Mutating a minibinder against a GNAT acetyltransferase domain protein

The target is an acetyltransferase (GNAT) domain-containing protein from Hyphomicrobiales.

Target sequence: MFAFQPITPDTEGFDALLRASLSENHGMLQRLQENWRNGANRFSRPGETLLGAFDGRSLVGICGRNIDPYTGNPKAGRVRHLYVAPPGRRQGIGRMLVTAIAECAVPFFGHLNARAPEFAFPFYERLGFSRIENDPYVTHRLRLKA

Starting minibinder: NKELENADIIIELQSSKGKAQLPFKMGKSEKELRKDVKKFMKKEGLKPKYAELILRILLRFRGPKVRLSFNLPDDIFIKKKK

Here is the predicted structure of the unmutated complex.
């Protein structure tokens, strides 16, 4: 059974997920934890969330949603910090995380921006995100249906 | 609660005004799931305008047993009369 629910960096299993991400040379969970602890990003504004994916009791994936800090538009959201540990891969957990982030964003945002690495472009595009070119902060955008 | 125990998908909705759990069984048509969504939302006192949101979530998560928990705006709950 999978569960998808709000978490924080203090949630049991987060440190193990952080260690897995660092062993793959990904620093995004370390930055997430730092920004949470110092107050720079507590995912606390309306429409913000940090979502965890659980396989049974084990935290195996994470994805966040913020009001987009690179725009002055409070109706613009941003998908951030997507990571799925190896035990959770090949089970579609990344797809389920971003799907949950996007569908539950509808009451709060008109669209979601993402800055994806090139290897993840097909992943976001299969989920309905459109490619945005020539933008330093956005590679992909999803328009949200009301 | 037997409906929750037997559900394939549980959607938990919460805000500062309340919390609701919506149990669904899969293997149903979109038309049947839409009927179930409307039924459970009425039972839990949720505004109908969110029914399409819930149905889209169900159609996107057709698979093994899943629990989904979301924070939503307070206006999802129908205001109680005095």
């Amino acid at each position: 059974m999978f569960a998808f629910q709000p978490i924080t960096p203090d949630t049991e299993g987060f440190d193990a997920l952080l260690r897995a991400s660092l062993s793959e040379n990904h620093g995004m969970l370390q930055r997430l934890q730092e920004n949470w602890r110092n107050g720079a990003n507590r995912f606390s504004r309306p429409g913000e969330t940090l979502l965890g994916a659980f396989d049974g009791r084990s935290l195996v994936g994470i994805c966040g949603r913020n009001i987009d800090p690179y725009t002055g538009n409070p109706k613009a959201g941003r998908v951030r910090h997507l990571y799925v540990a190896p035990p959770g891969r090949r089970q579609g957990i990344g797809r389920m995380l971003v799907t949950a982030i996007a569908e539950c964003a509808v009451p709060f945002f008109g669209h979601l921006n993402a800055r994806a690495p090139e290897f993840a472009f097909p992943f976001y595009e299969r989920l309905g995100f459109s490619r945005i070119e020539n933008d330093p902060y956005v590679t992909h955008r999803l328009r949200l249906k009301a | 609660n037997k409906e929750l125990e037997n559900a394939d998908i549980i959607i938990e909705l919460q805000s500062s005004k309340g919390k609701a759990q919506l149990p669904f069984k899969m293997g149903k048509s979109e038309k049947e799931l839409r009927k179930d969504v409307k039924k459970f939302m009425k039972k839990e006192g949720l505004k109908p305008k969110y029914a399409e949101l819930i149905l889209r979530i169900l159609l996107r998560f057709r698979g093994p047993k899943v629990r989904l928990s979301f924070n939503l705006p307070d206006d999802i709950f129908i205001k109680k009369k005095k």

Every structure and every change in binding described here comes from prediction, not from measurement.

R60M, in the binder's third helix, leaves predicted binding essentially unchanged. The arginine hydrogen-bonds to target T99, rests against it and forms a salt bridge with target E103. Methionine only packs against those residues, and binder F70 loses touch with target A100. Apparently a long neutral side chain can stand in for the polar interactions. The starting design remains the incumbent, meaning the best design so far.

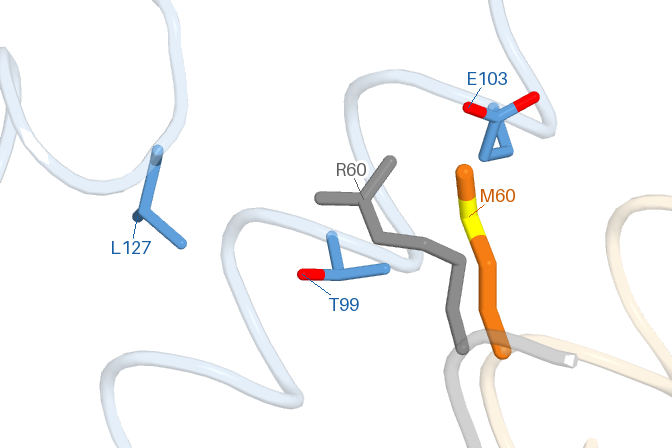
R60M, with the old side chain in gray, the new one in orange and target T99, E103 and L127 in blue. Only one of the repeated predictions is pictured each time, with dashes for its possible hydrogen bonds; a bond that most other predictions lack is treated as absent in the text.

R67Q, in the binder's third strand, ranks level with the incumbent and is not kept. Arginine and glutamine both touch target A3 and make backbone hydrogen bonds with target F2 and F4. This is strand pairing through the main chain, which probably explains why the side chain's charge matters little.

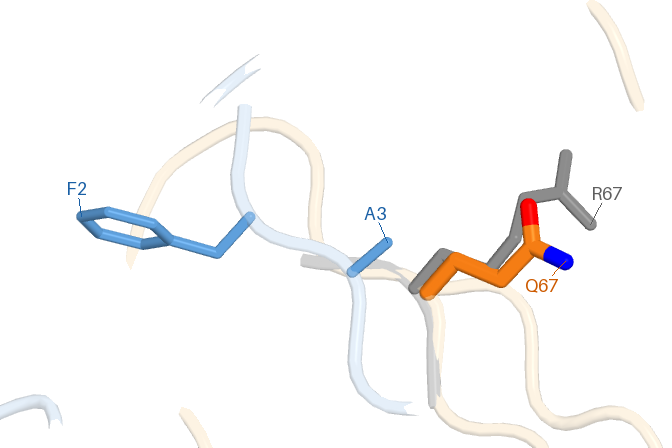
R67Q beside target F2 and A3.

S69V, further along that strand, is predicted to strengthen binding. Serine pairs with the backbone of target F4 and touches target Q5, while valine does the same and also reaches target P6. The added contact is not necessarily the cause, since simply replacing a hydroxyl with a small nonpolar group may suit this spot. This variant becomes the incumbent, so the next mutation is made on top of V69.

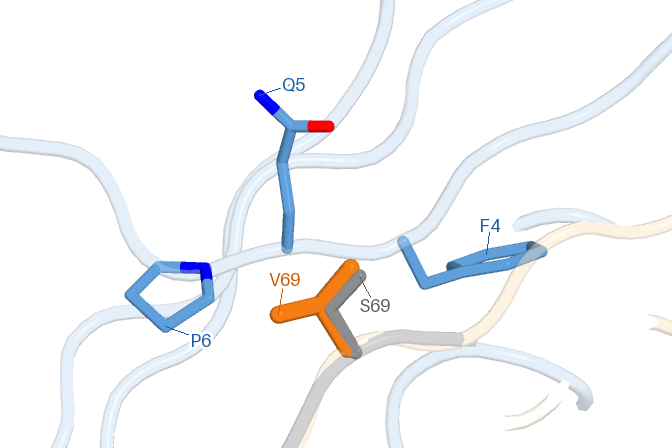
S69V alongside target F4, Q5 and P6.

P73I, in the loop after the strand, is computed to be unfavorable and is dropped. Isoleucine lies against target P107 and F108 just as proline does, but binder Y50 comes away from target P107. Proline restricts the backbone, so it may hold the loop in a shape that seats this whole end of the interface.

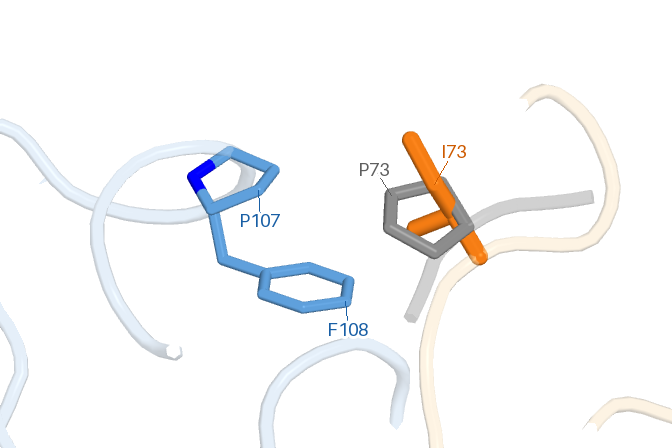
P73I next to target P107 and F108.

With N71K, in the third strand, predicted binding is about the same. Asparagine only grazes target P6 and F108. The longer lysine makes fuller contact with P6, while a hydrogen bond that the incumbent has between binder R67 and target Q5 disappears. The gain and loss may cancel, or both may be minor. N71 stays.

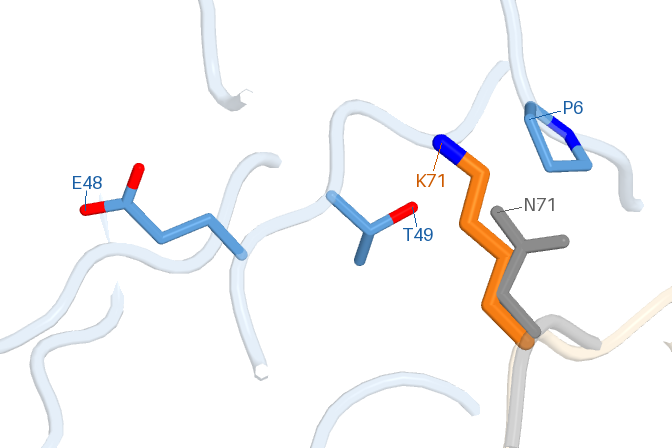
N71K with target P6, E48 and T49.

Y50D + F61H ranks far lower than the incumbent. Binder Y50, in the third helix, leans on target P107, and binder F61, in the following loop, covers M96, T99 and A100 on a target helix. Neither replacement keeps a stable contact, and binder R60 stops packing against target T99. Aspartate and histidine are probably too polar for these largely nonpolar surfaces, though the loss cannot be divided between them. Both are discarded.

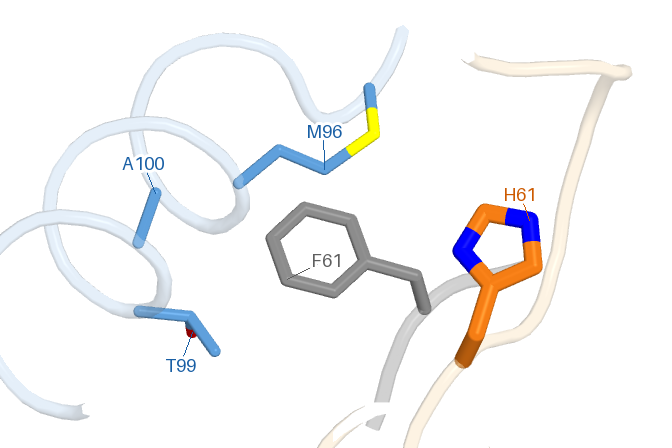
F61H facing target M96, T99 and A100.

L53E + F61W is computed to be strongly unfavorable. In the incumbent, L53 on the third helix touches target P107, and F61 sits over target M96, T99 and A100. The variant cannot be placed reliably on the target, so there are no new contacts to interpret. A carboxylate in a nonpolar site could be costly, and so could an oversized indole ring, but these are guesses. Neither mutation is retained.

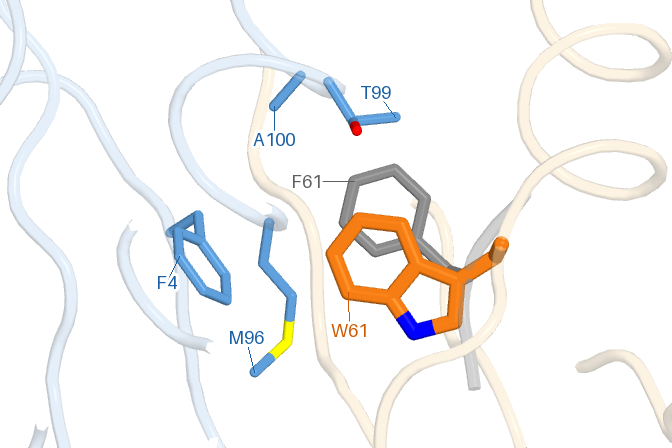
F61W with target F4, M96, T99 and A100.

R60E reverses a charge on the third helix and makes no appreciable difference to predicted binding. Contact with target T99 survives, the salt bridge to target E103 gives way to neighboring negative charges, and binder K65 loses contact with target M1. The contacts alone would suggest a penalty. Taken with R60M, the result implies that this salt bridge contributes little, perhaps because water screens it. The incumbent keeps R60.

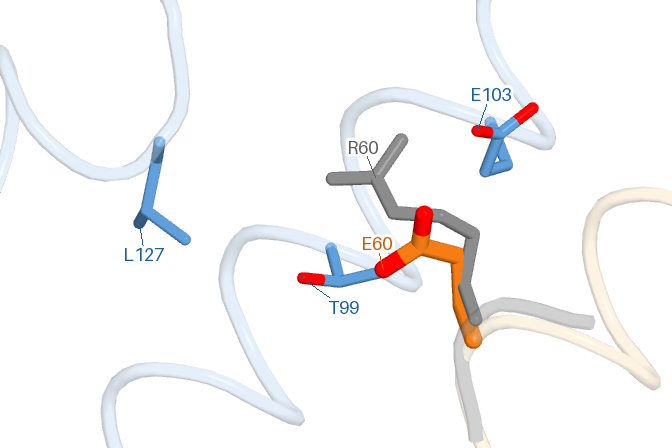
R60E near target T99, E103 and L127.

Y50R + K65R is predicted to weaken binding and is set aside. Binder R50 still touches target P107. Binder R65, in the loop before the third strand, retains lysine's contact with target M1 and its backbone hydrogen bond to target F2. The contacts therefore do not explain the drop. Aromatic rings stack well on proline, which makes the loss of tyrosine a plausible cause, but the two mutations are not separated.

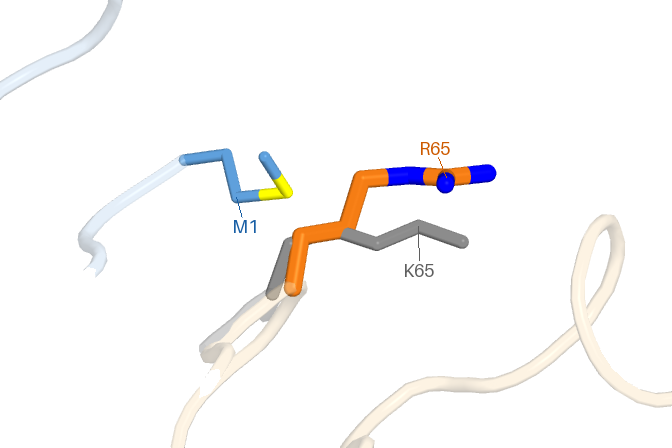
K65R beside target M1.

For R56Y, in the third helix, predicted binding is sharply reduced. Arginine forms a salt bridge with target E103, whereas the tyrosine variant yields no trustworthy bound arrangement. A bulky, rigid ring may fit poorly beside this acidic residue, so the result need not mean that the salt bridge itself is essential. The incumbent stands.

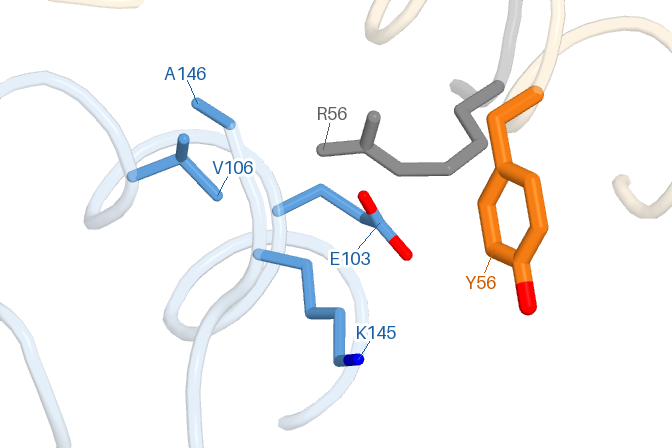
R56Y, with the variant overlaid on the incumbent's pose, near target E103, V106, K145 and A146.

V69A ranks about even with the incumbent. Alanine keeps the strand's backbone bond to target F4 and the contact with target Q5, but falls short of target P6. Binder L68 takes over from F70 in touching target A100, and binder R67 loses its hydrogen bond to Q5. Reaching P6 thus seems dispensable, and valine's advantage over serine may lie in being nonpolar. V69 is retained.

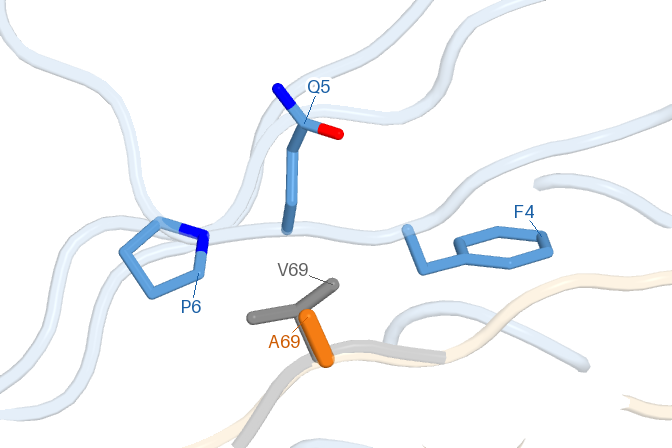
V69A alongside target F4, Q5 and P6.

V69I + P73M is predicted to weaken binding greatly. Isoleucine preserves the backbone bond to target F4 and the contact with Q5, but not the one with P6. In the loop, methionine leaves target P107 and F108 and meets target P46 instead. Binder Y50 also separates from P107, and binder R67 no longer bonds to Q5. The resemblance to P73I points toward the missing proline, although isoleucine may add to the loss. Neither is carried forward.

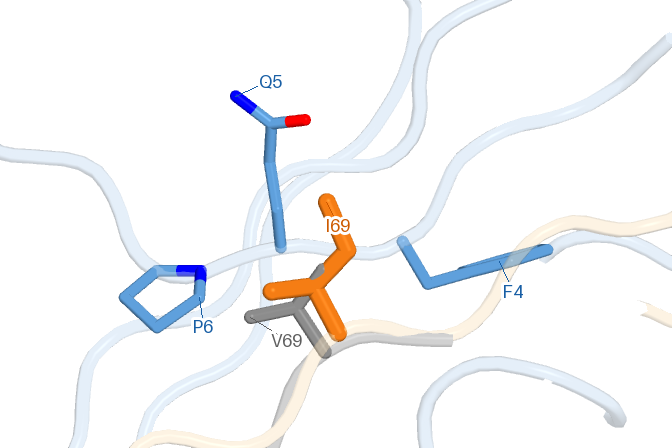
V69I with target F4, Q5 and P6.

R67K is computed to be neutral. Lysine maintains the strand pairing with target F2 and F4 and the contact with A3, giving up the hydrogen bond to target Q5 and touching target M1. As with glutamine, the backbone seems to do the important work at this position. R67 remains.

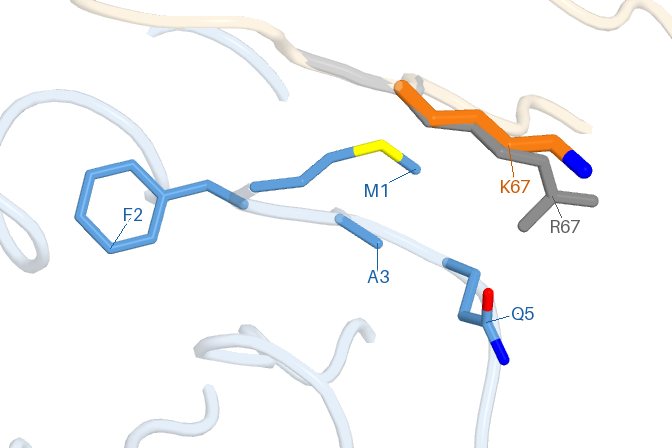
R67K among target M1, F2, A3 and Q5.

Y50I, in the third helix, ranks lower and is not adopted. Tyrosine rests on target P107, while isoleucine finds no lasting contact with the target. Here position 50 changes alone, and hydrophobicity is evidently not enough. The reach and flat face of the ring are probably what suit the target proline.

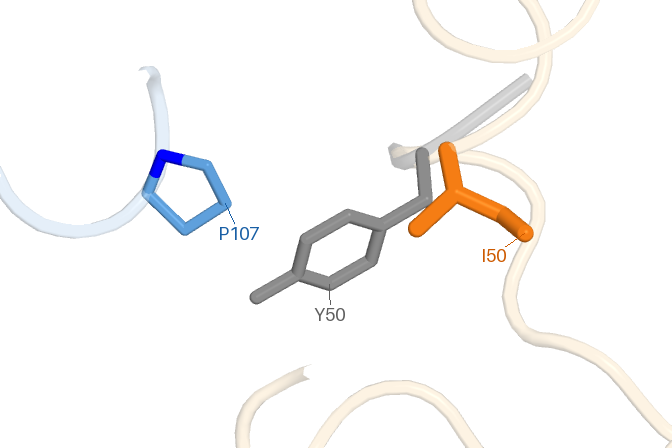
Y50I next to target P107.

With L68K, in the third strand, predicted binding is greatly reduced. Leucine lies against the ring of target F4, and with lysine no dependable model of the complex emerges. A likely reason is the cost of burying a charge beside that ring, which could upset the strand pairing or the binder's own fold. L68 stays.

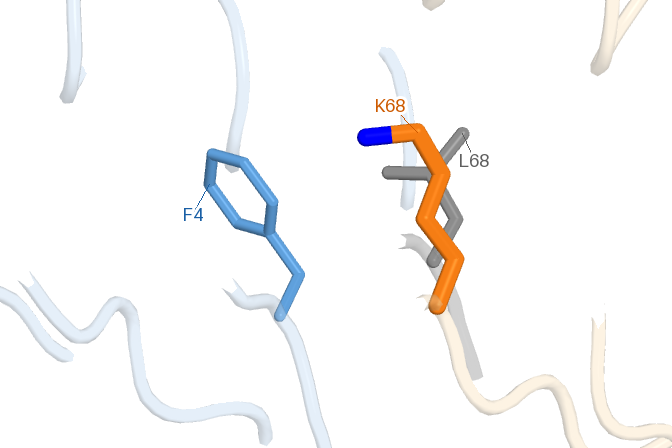
L68K with target F4.

V66T, on the same strand, has little effect on predicted binding. Valine contacts target F4, and threonine contacts both F4 and F2. The two side chains are similar in size and both are beta-branched, a shape that suits strands, which may be why the hydroxyl is tolerated. The incumbent is unchanged.

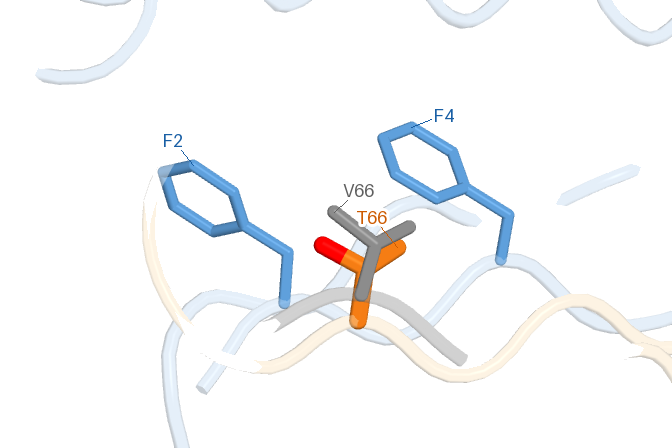
V66T beside target F2 and F4.

L68F + L72R ranks much lower. Phenylalanine keeps leucine's contact with target F4 and extends to target A100, which binder F70 no longer touches. In the loop, L72 brushes target C104, P107 and F108, whereas arginine settles on none of them. Binder L53 gains contact with C104, but binder Y50 and P73 both lose P107. Crowding by the ring or a charge near the nonpolar patch could each shift the binder this way. Both mutations are dropped.

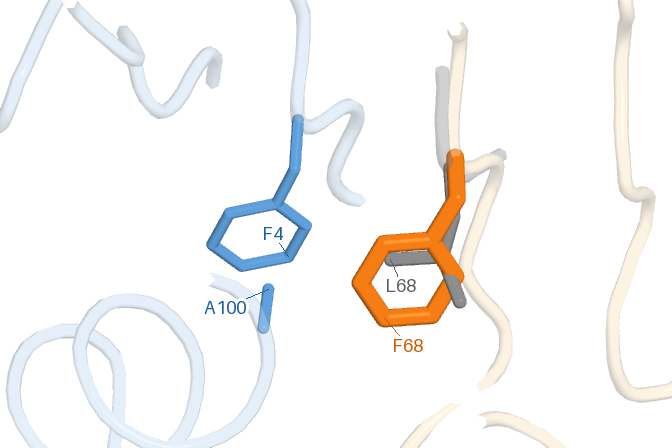
L68F near target F4 and A100.

With R56N + F61Y, predicted binding is improved. On the third helix, asparagine replaces the salt bridge to target E103 with a hydrogen bond and close packing. In the loop, tyrosine touches only target M96, where phenylalanine also covers T99 and A100. Elsewhere, binder L53 meets target C104, binder R60 gains a backbone hydrogen bond to target R95, and binder V66 reaches target F2. In exchange, binder K65 loses target M1, and binder R67 loses target A3 and Q5. The binder's helix may be settling more snugly against the target's, but neither mutation is tested alone, so the credit belongs to the pair. Both are kept.

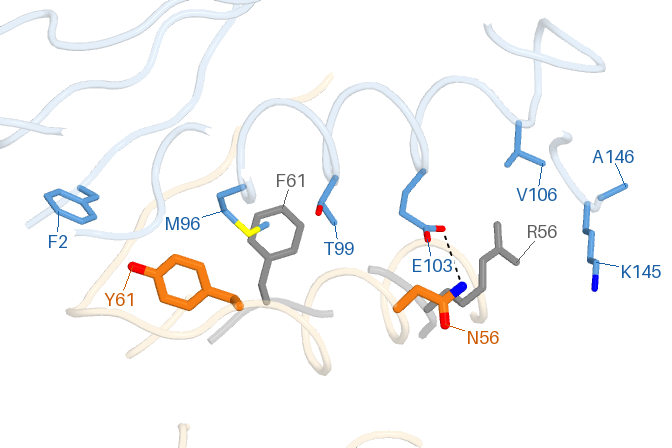
R56N + F61Y with target F2, M96, T99, E103, V106, K145 and A146.

The best design overall is R56N + F61Y + S69V. It ranks far higher than the starting design, and its interface is predicted with confidence.

Final sequence: NKELENADIIIELQSSKGKAQLPFKMGKSEKELRKDVKKFMKKEGLKPKYAELILNILLRYRGPKVRLVFNLPDDIFIKKKK

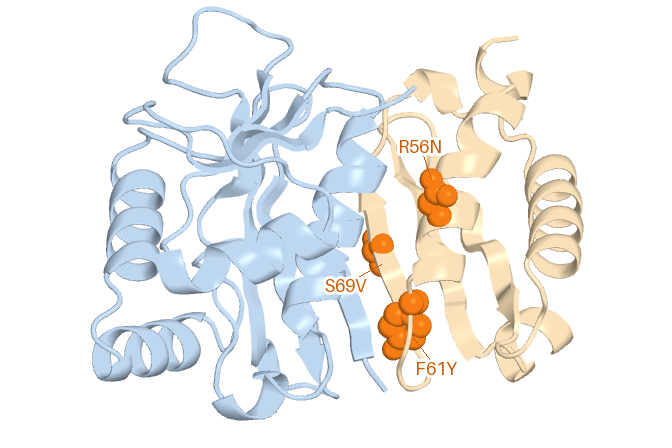
The whole final complex, with the target in pale blue, the binder in pale orange and the side chains that differ from the start as orange spheres.

Against this target, the predictions favor a binder that pairs its backbone with target F2 and F4, here through binder positions 65, 67 and 69. Position 67 accepts arginine, lysine or glutamine, and position 66 accepts valine or threonine. Position 69 does best with a small nonpolar residue, valine or alanine. Leucine is favored at 68, against target F4, and lysine there is to be avoided.

Along the target helix, the favored combination is binder N56, hydrogen-bonded to target E103, with binder Y61 on target M96, while binder I57 and F70 supply nonpolar packing around target A100, E103 and C104. Charge at binder position 60 seems to matter little. Tyrosine at 56 is strongly disfavored, and histidine or tryptophan at 61 is suspect, although each appears only in a double mutant.

Around target P107 and F108, the predictions favor tyrosine at binder position 50 and proline at 73, and isoleucine substitutes for neither. Every variant modelled as losing the contact between position 50 and target P107 ranks lower. The nearby binder leucines at 53 and 72 are probably best left uncharged, though that evidence also comes only from paired mutations.